Interviewer: A tryptophan sits on a strand of our target, a bacterial metal-binding protein, with lysines and an arginine nearby. We start from a 93-residue minibinder.

Target: MIHHKHLTDIELKKLLKNKQIQYAGWLKGKIFGHLKCPSGKKNMSRKTRVFFKSIEEAESLGFRPCAKCMKEAYKTWKTIRNEQK

Starting binder: SLRRAFRYYMRLFLRLFEEKVNSPNFDFEDLVAELVKIMDDQGEERLSDAQGDYMIHALLDIVPENENKSPEEIFEIIMEQMEEKMKKKFPNQ

The predicted pose of the binder on its target:
């Protein structure tokens, strides 16, 4: 997990180009989504945005998929969560 | 209805705001994060999960745009703008 606030713009561009980050997350709410999701672009500042390489990384750190932009991943997450209750 | 569900959650957000606004560590993101937990625990009883996450994202958009204002001013802006944002996104509900 990489915190946006620790990156320069040059460093962020390199990570995106090299596909070392593919998802963005909201640290306090523990929700993640696709980098290109319009909701993900608008609703997080550099202070609260984090990045992940994979869905597996994000979920292992307690993040859930966004129900709006990652519907299939969210359905899978919700099914597993409901079975564990 | 969407309108009734929206009012329910905005009233809940108001109660969270009133409870915490005078605390020394007050932060709107903490309120929104708490609202996420409540919505996730209630499931789709009032809103679809996509509608709920849209509402959360809309709340988070307003706070950084107004960070130079008092908490009370930001809350008034939230109440005014959220109704319009929800109507615009879900016009038939």
């Amino acid at each position: 997990m990489i915190h946006h606030k620790h990156l320069t713009d040059i460093e962020l561009k390199k990570l995106l180009k090299n596909k070392q980050i593919q998802y963005a997350g909201w640290l306090k709410g523990k929700i993640f989504g696709h980098l290109k999701c319009p909701s993900g672009k608008k609703n997080m500042s550099r202070k609260t945005r984090v990045f992940f390489k994979s869905i597996e990384e994000a979920e292992s750190l307690g993040f859930r998929p966004c129900a709006k932009c990652m519907k299939e991943a969210y359905k899978t997450w919700k099914t597993i969560r409901n079975e564990q209750k | 209805s969407l309108r009734r569900a929206f009012r329910y959650y905005m009233r809940l957000f108001l109660r969270l705001f009133e409870e915490k606004v005078n605390s020394p560590n007050f932060d709107f993101e903490d309120l929104v994060a708490e609202l996420v937990k409540i919505m996730d625990d209630q499931g789709e009883e009032r809103l679809s999960d996509a509608q709920g996450d849209y509402m959360i994202h809309a709340l988070l958009d307003i706070v950084p745009e107004n960070e130079n204002k008092s908490p009370e001013e930001i809350f008034e802006i939230i109440m005014e703008q959220m109704e319009e944002k929800m109507k615009k996104k879900f016009p038939n509900q």

Designer: All structures and binding outcomes here are predicted, not measured. The binder meets the target mainly through its second and third helices.

Interviewer: The first trial is Glu29→Leu, in binder helix 2. The glutamate hydrogen-bonds to target Trp26 and rests against Thr48. Which is predicted to bind more strongly, variant or start?

Designer: The start. Leucine only grazes those residues and cannot make the hydrogen bond, which probably explains the loss.

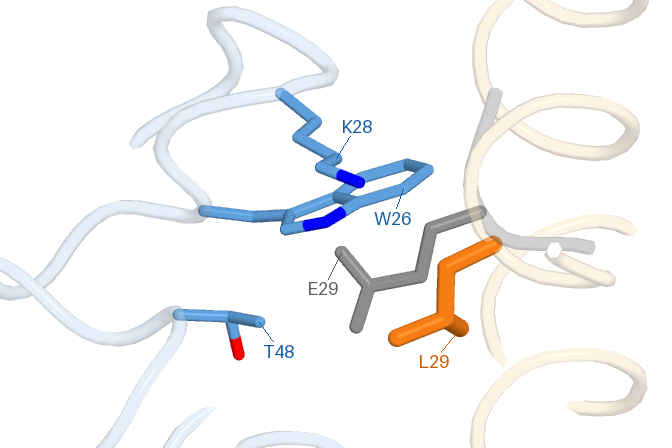
Glu29→Leu near target Trp26, Lys28 and Thr48, with the old side chain gray, the new orange and target residues blue. Only one of the repeated predictions is pictured each time, with dashes for its possible hydrogen bonds; only those that persist from model to model count as bonds in the text.

Interviewer: Asp40 in helix 2 forms a salt bridge with target Arg64, and Asp61 in helix 3 touches target Asn43. What do Asp40→Ile and Asp61→Pro together do to predicted affinity?

Designer: They lower it. Both replacements keep those neighbors, but the salt bridge goes, and proline may strain the helix. Either could be responsible.

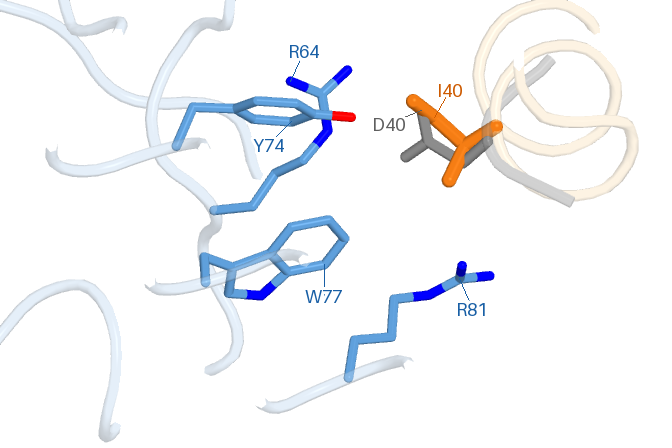
Asp40→Ile with target Arg64, Tyr74, Trp77 and Arg81.

Interviewer: His57 in helix 3 lies against target Ser39 and Cys66. Describe the change with His57→Ser.

Designer: Predicted affinity falls sharply, and no reliable bound arrangement emerges. Serine is probably too small to fill the ring's space.

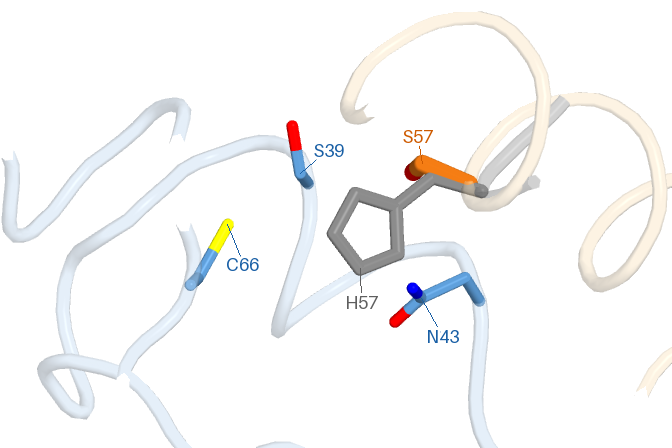
His57→Ser laid onto the earlier pose, with target Ser39, Asn43 and Cys66.

Interviewer: Tyr54 in helix 3 leans on target Lys68. Claim: Tyr54→Glu is a better predicted binder. Agree?

Designer: Disagree; it's about equal, so we keep tyrosine. Glutamate also touches Lys68, without a salt bridge, suggesting the ring is dispensable.

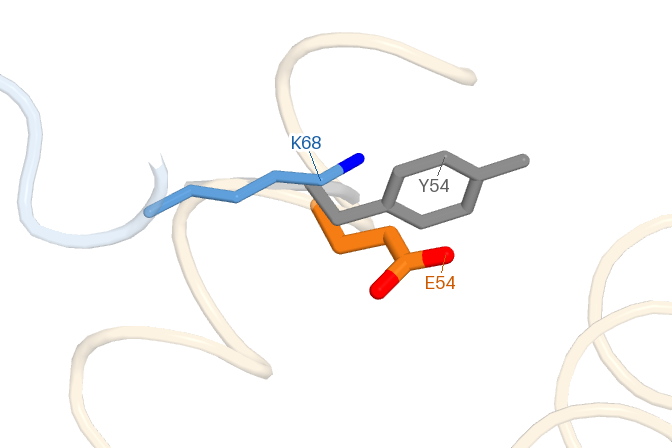
Tyr54→Glu beside target Lys68.

Interviewer: Binder Pro64, in helix 3, has no consistent target contact. Is Pro64→Asn predicted to be tighter or looser?

Designer: Tighter, and it becomes the running best. Asparagine hydrogen-bonds to the backbone of target Asn43, likely adding a hold on that loop. Removing proline may also ease the helix.

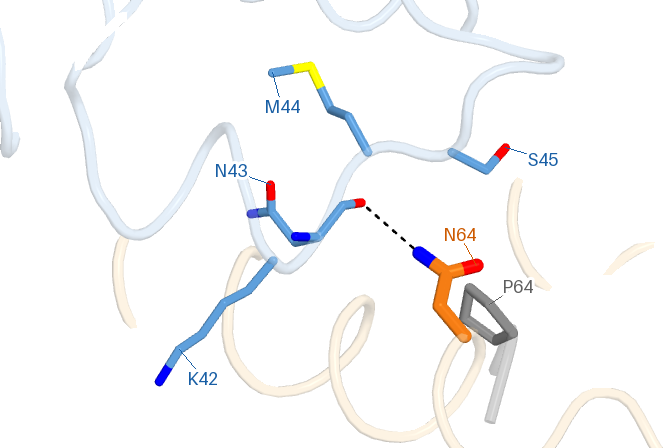
Pro64→Asn with target Lys42, Asn43, Met44 and Ser45.

Interviewer: Ala33 in helix 2 nestles against target Trp26 and Lys28. How does Ala33→Pro bind compared with the running best?

Designer: Far more weakly in the prediction, with no dependable placement. Proline lacks the backbone hydrogen a helix needs, so it may distort this close contact.

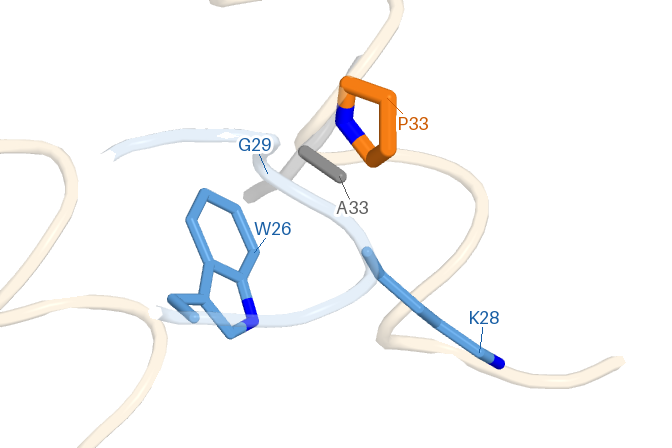
Ala33→Pro with target Trp26, Lys28 and Gly29.

Interviewer: Leu60 in helix 3 contacts target Trp26 and Asn43. Rank Leu60→Lys against the running best.

Designer: The running best is predicted to be much stronger, and the variant's position is uncertain. A charge is probably costly where leucine covers the tryptophan.

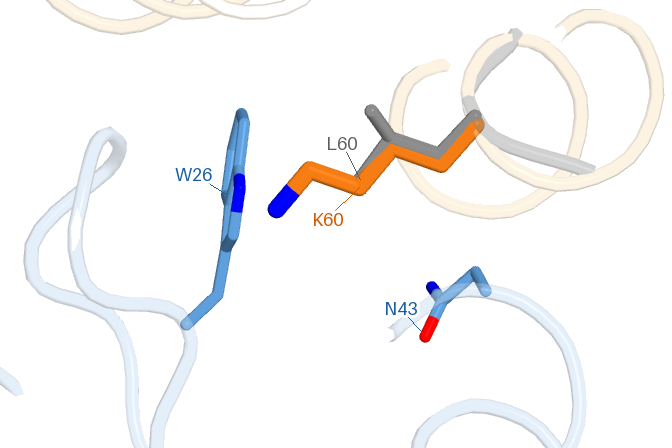
Leu60→Lys laid onto the earlier pose, with target Trp26 and Asn43.

Interviewer: Asp53 in helix 3 pairs with target Arg64, touches Cys66 and hydrogen-bonds to the Ala67 backbone. What does Asp53→Val do?

Designer: It greatly lowers predicted affinity, leaving no convincing complex. Valine can form neither polar interaction, which likely removes an anchor.

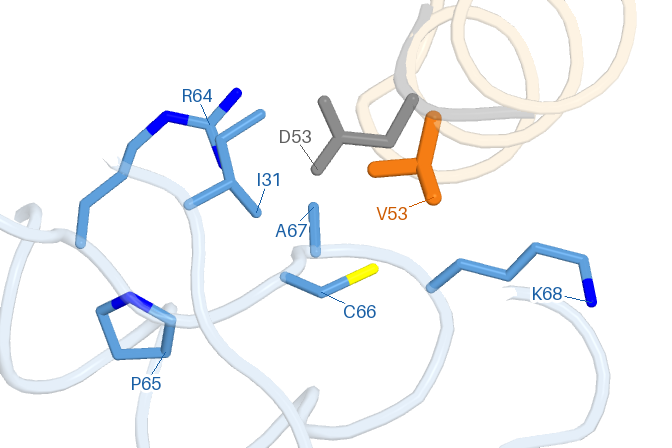
Asp53→Val laid onto the earlier pose, with target Arg64, Cys66 and Ala67.

Interviewer: Asp49 in helix 3 hydrogen-bonds to target Tyr74 and pairs with Lys78, while Leu60 meets target Trp26 and Asn43. What changes with Asp49→Glu plus Leu60→Met?

Designer: Predicted affinity falls. Methionine keeps both neighbors and glutamate keeps the salt bridge, but the Tyr74 hydrogen bond disappears, as does binder Asp53's hold on the target loop. The helix may shift, though this trial can't say which edit is responsible.

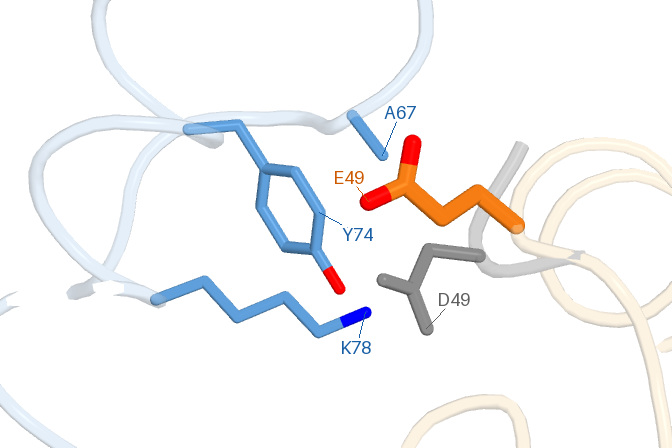
Asp49→Glu with target Ala67, Tyr74 and Lys78.

Interviewer: In helix 2, Asp30 pairs with target Lys28, and Asp40 with target Arg64. Claim: Asp30→Asn with Asp40→Phe improves predicted binding.

Designer: Disagree; it's far worse. Asparagine hydrogen-bonds to Lys28, while phenylalanine turns to target Trp77 and Arg81, and binder Val36 loses target Ile31. Giving up both salt bridges plausibly outweighs the new contacts.

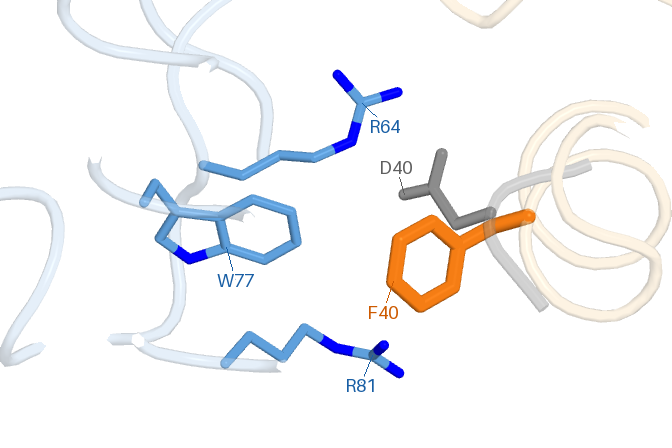
Asp40→Phe with target Arg64, Trp77 and Arg81.

Interviewer: Val32 in helix 2 touches target Trp26, and Lys89 in helix 4 sits near target Lys68. With Val32→Ile and Lys89→Glu, tighter or looser?

Designer: Tighter, the prediction says, and both edits carry forward. Isoleucine stays against Trp26, and glutamate forms a salt bridge with Lys68. Turning repulsion into attraction is a likely explanation, but neither edit is tested alone.

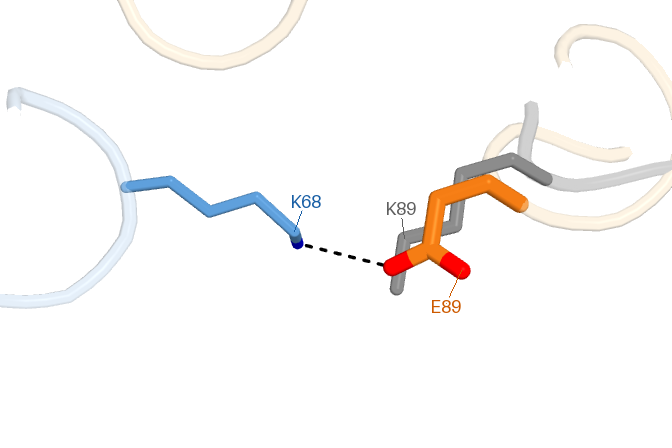
Lys89→Glu beside target Lys68.

Interviewer: Asp30 still pairs with target Lys28, while Glu44, in a binder loop, only brushes target Lys78. How does the variant with Asp30→Pro and Glu44→Pro bind?

Designer: It is predicted to bind much more weakly. Both prolines hardly reach their lysines, and binder Asp27 loses its bridge to Lys28 too. Lost charge pairs and backbone strain could both contribute.

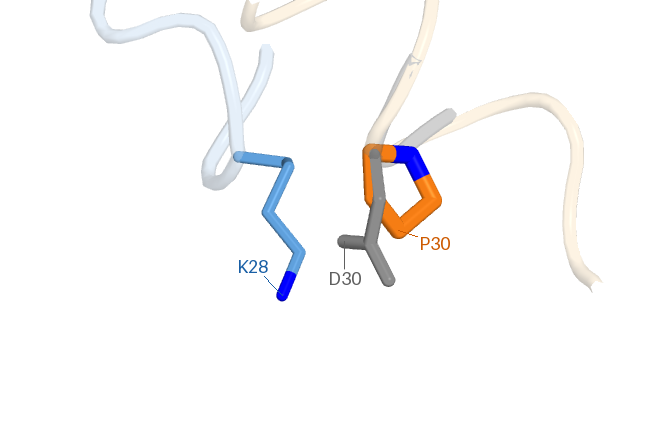
Asp30→Pro beside target Lys28.

Interviewer: Asp53 holds target Arg64, Cys66 and Ala67. Asp61 now touches target Lys42 and hydrogen-bonds to the Asn43 backbone. Rank Asp53→Pro with Asp61→Thr against the running best.

Designer: The running best is far ahead in predicted strength. Proline keeps only a contact with Ala67, threonine skims Lys42, and binder Asp49 leaves target Tyr74. Helix 3 seems to lose polar attachments at both edited positions.

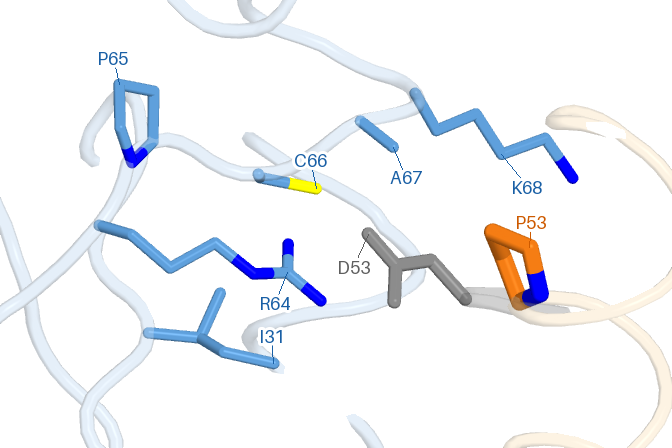
Asp53→Pro with target Arg64, Cys66 and Ala67.

Interviewer: Glu29 now hydrogen-bonds to both target Trp26 and Thr48. What does Glu29→Gly do to predicted affinity?

Designer: It lowers it. Glycine scarcely meets target Trp26 and Lys28. As with leucine, the missing hydrogen bonding is the likely cost.

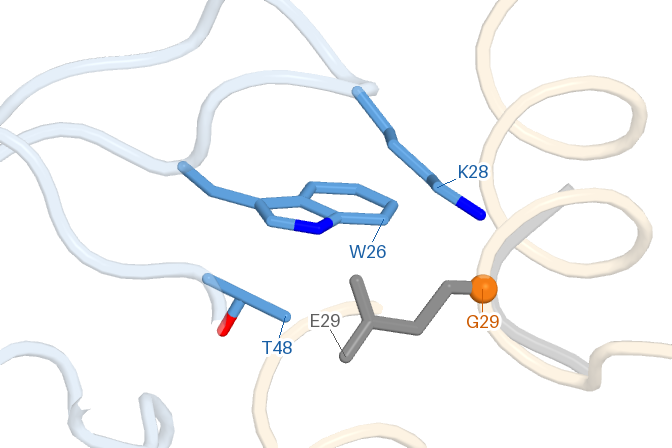
Glu29→Gly with target Trp26, Lys28 and Thr48.

Interviewer: Leu60 lies against target Trp26 and Asn43. Describe the change from Leu60→Met alone.

Designer: Predicted affinity falls. Methionine keeps Trp26 but not Asn43, and binder Glu29 loses its hydrogen bond to target Thr48. Leucine's branched shape seems to matter, beyond being hydrophobic.

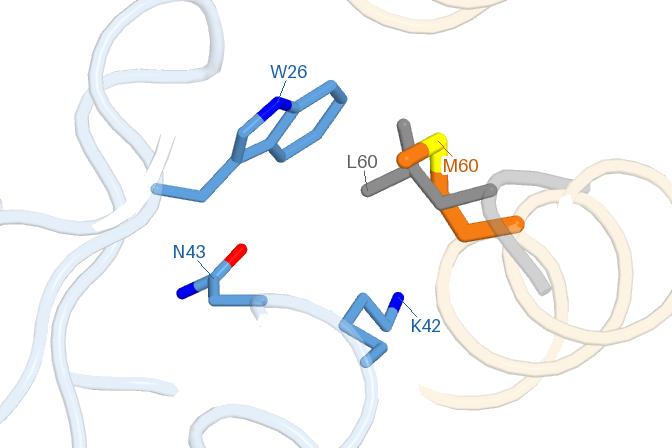
Leu60→Met with target Trp26, Lys42 and Asn43.

Interviewer: Ala33 sits against target Trp26 and Lys28, and Glu89 pairs with target Lys68. Claim: Ala33→Tyr with Glu89→Thr is a better predicted binder.

Designer: Disagree; it's much worse, with no trustworthy binding mode. Tyrosine may not fit alanine's space, and threonine cannot make the salt bridge. Their shares can't be separated.

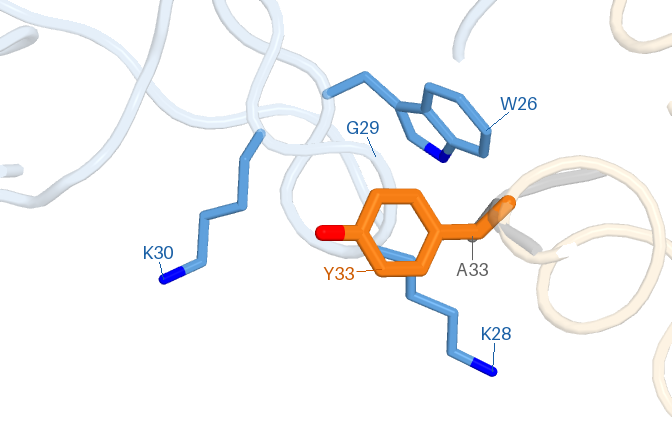
Ala33→Tyr laid onto the earlier pose, with target Trp26, Lys28, Gly29 and Lys30.

Interviewer: His57 touches target Ser39 and Cys66, and now hydrogen-bonds to Asn43. Is His57→Phe tighter or looser?

Designer: It is predicted to be tighter and becomes the running best. Phenylalanine gives up the hydrogen bond but settles against target Trp26, Ile31 and Ser39. Given the serine result, this spot seems to want a ring, preferably nonpolar.

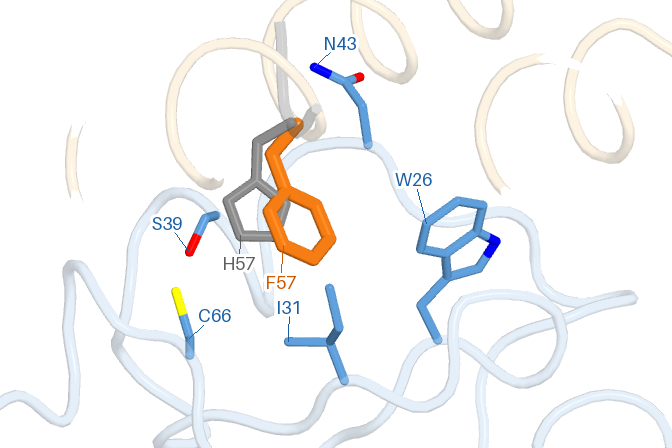
His57→Phe with target Trp26, Ile31, Ser39, Asn43 and Cys66.

Interviewer: Glu29 retains its hydrogen bonds to target Trp26 and Thr48. How does Glu29→Ala compare?

Designer: Predicted binding is weaker. Alanine makes only glancing contact with target Trp26 and Lys28. It suits a helix, so lost hydrogen bonds fit these results better than lost helix stability.

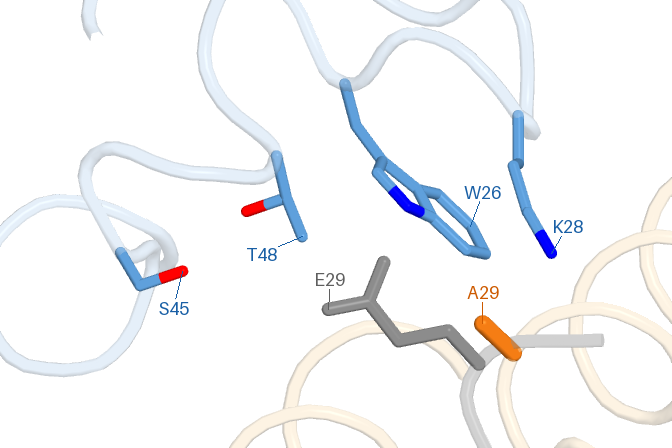
Glu29→Ala with target Trp26, Lys28, Ser45 and Thr48.

Interviewer: Asp53 still links to target Arg64, Cys66 and the Ala67 backbone. Rank Asp53→Ser against the running best.

Designer: The running best is predicted to be stronger. Serine hardly reaches the loop, and binder Ala50 and Tyr54 lose target Lys68. A hydroxyl apparently cannot replace the carboxylate, though the loss is milder than with valine.

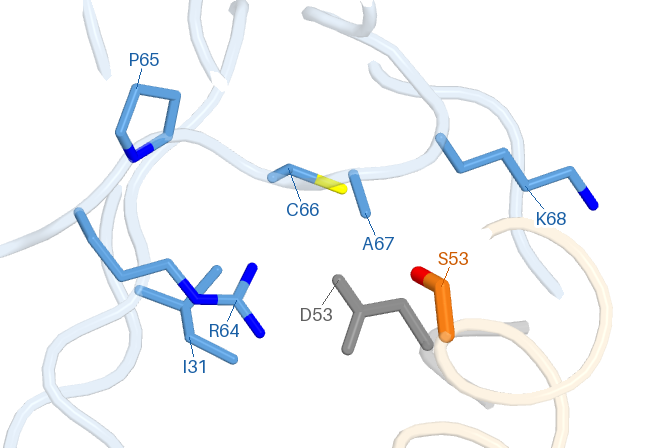
Asp53→Ser with target Arg64, Cys66, Ala67 and Lys68.

Interviewer: Which design is best overall?

Designer: The one carrying Val32→Ile, His57→Phe, Pro64→Asn and Lys89→Glu. It is predicted to bind far better than the start, with a confidently modelled interface.

Final binder: SLRRAFRYYMRLFLRLFEEKVNSPNFDFEDLIAELVKIMDDQGEERLSDAQGDYMIFALLDIVNENENKSPEEIFEIIMEQMEEKMKKEFPNQ

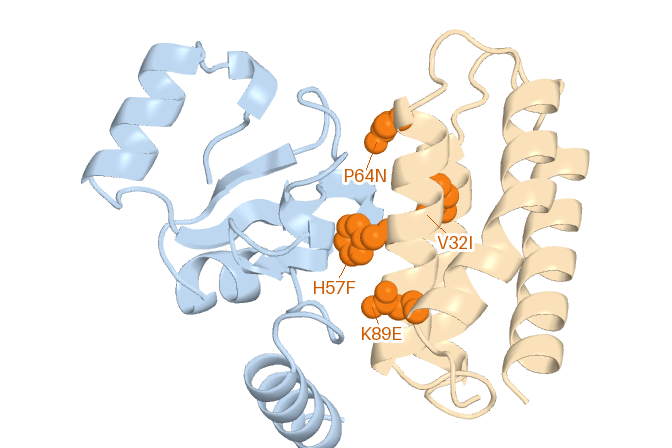
The final complex, with the target pale blue, the binder pale orange and side chains that differ from the start as orange spheres.

Interviewer: So what does this target want?

Designer: The predictions favor a close-fitting nonpolar patch over target Trp26 and Ile31, made by binder Ile32, Ala33, Val36, Ile56, Phe57 and Leu60. Within it, they prefer a nonpolar ring at 57, leucine at 60 and probably a small residue at 33.

Around that patch they favor well-placed polar groups: binder Asp53 for target Arg64 and the Ala67 backbone, Glu29 for target Trp26 and Thr48, and Asn64 for the target's Asn43 loop. Acids at binder positions 30, 40, 49 and 89 face target Lys28, Arg64, Lys78 and Lys68 respectively, though the evidence for them comes from paired edits. Position 54 takes tyrosine or glutamate about equally.

The predictions argue against prolines in the contact helices, a charge at 60, a tiny side chain at 57, and removing the carboxylate at 29 or 53.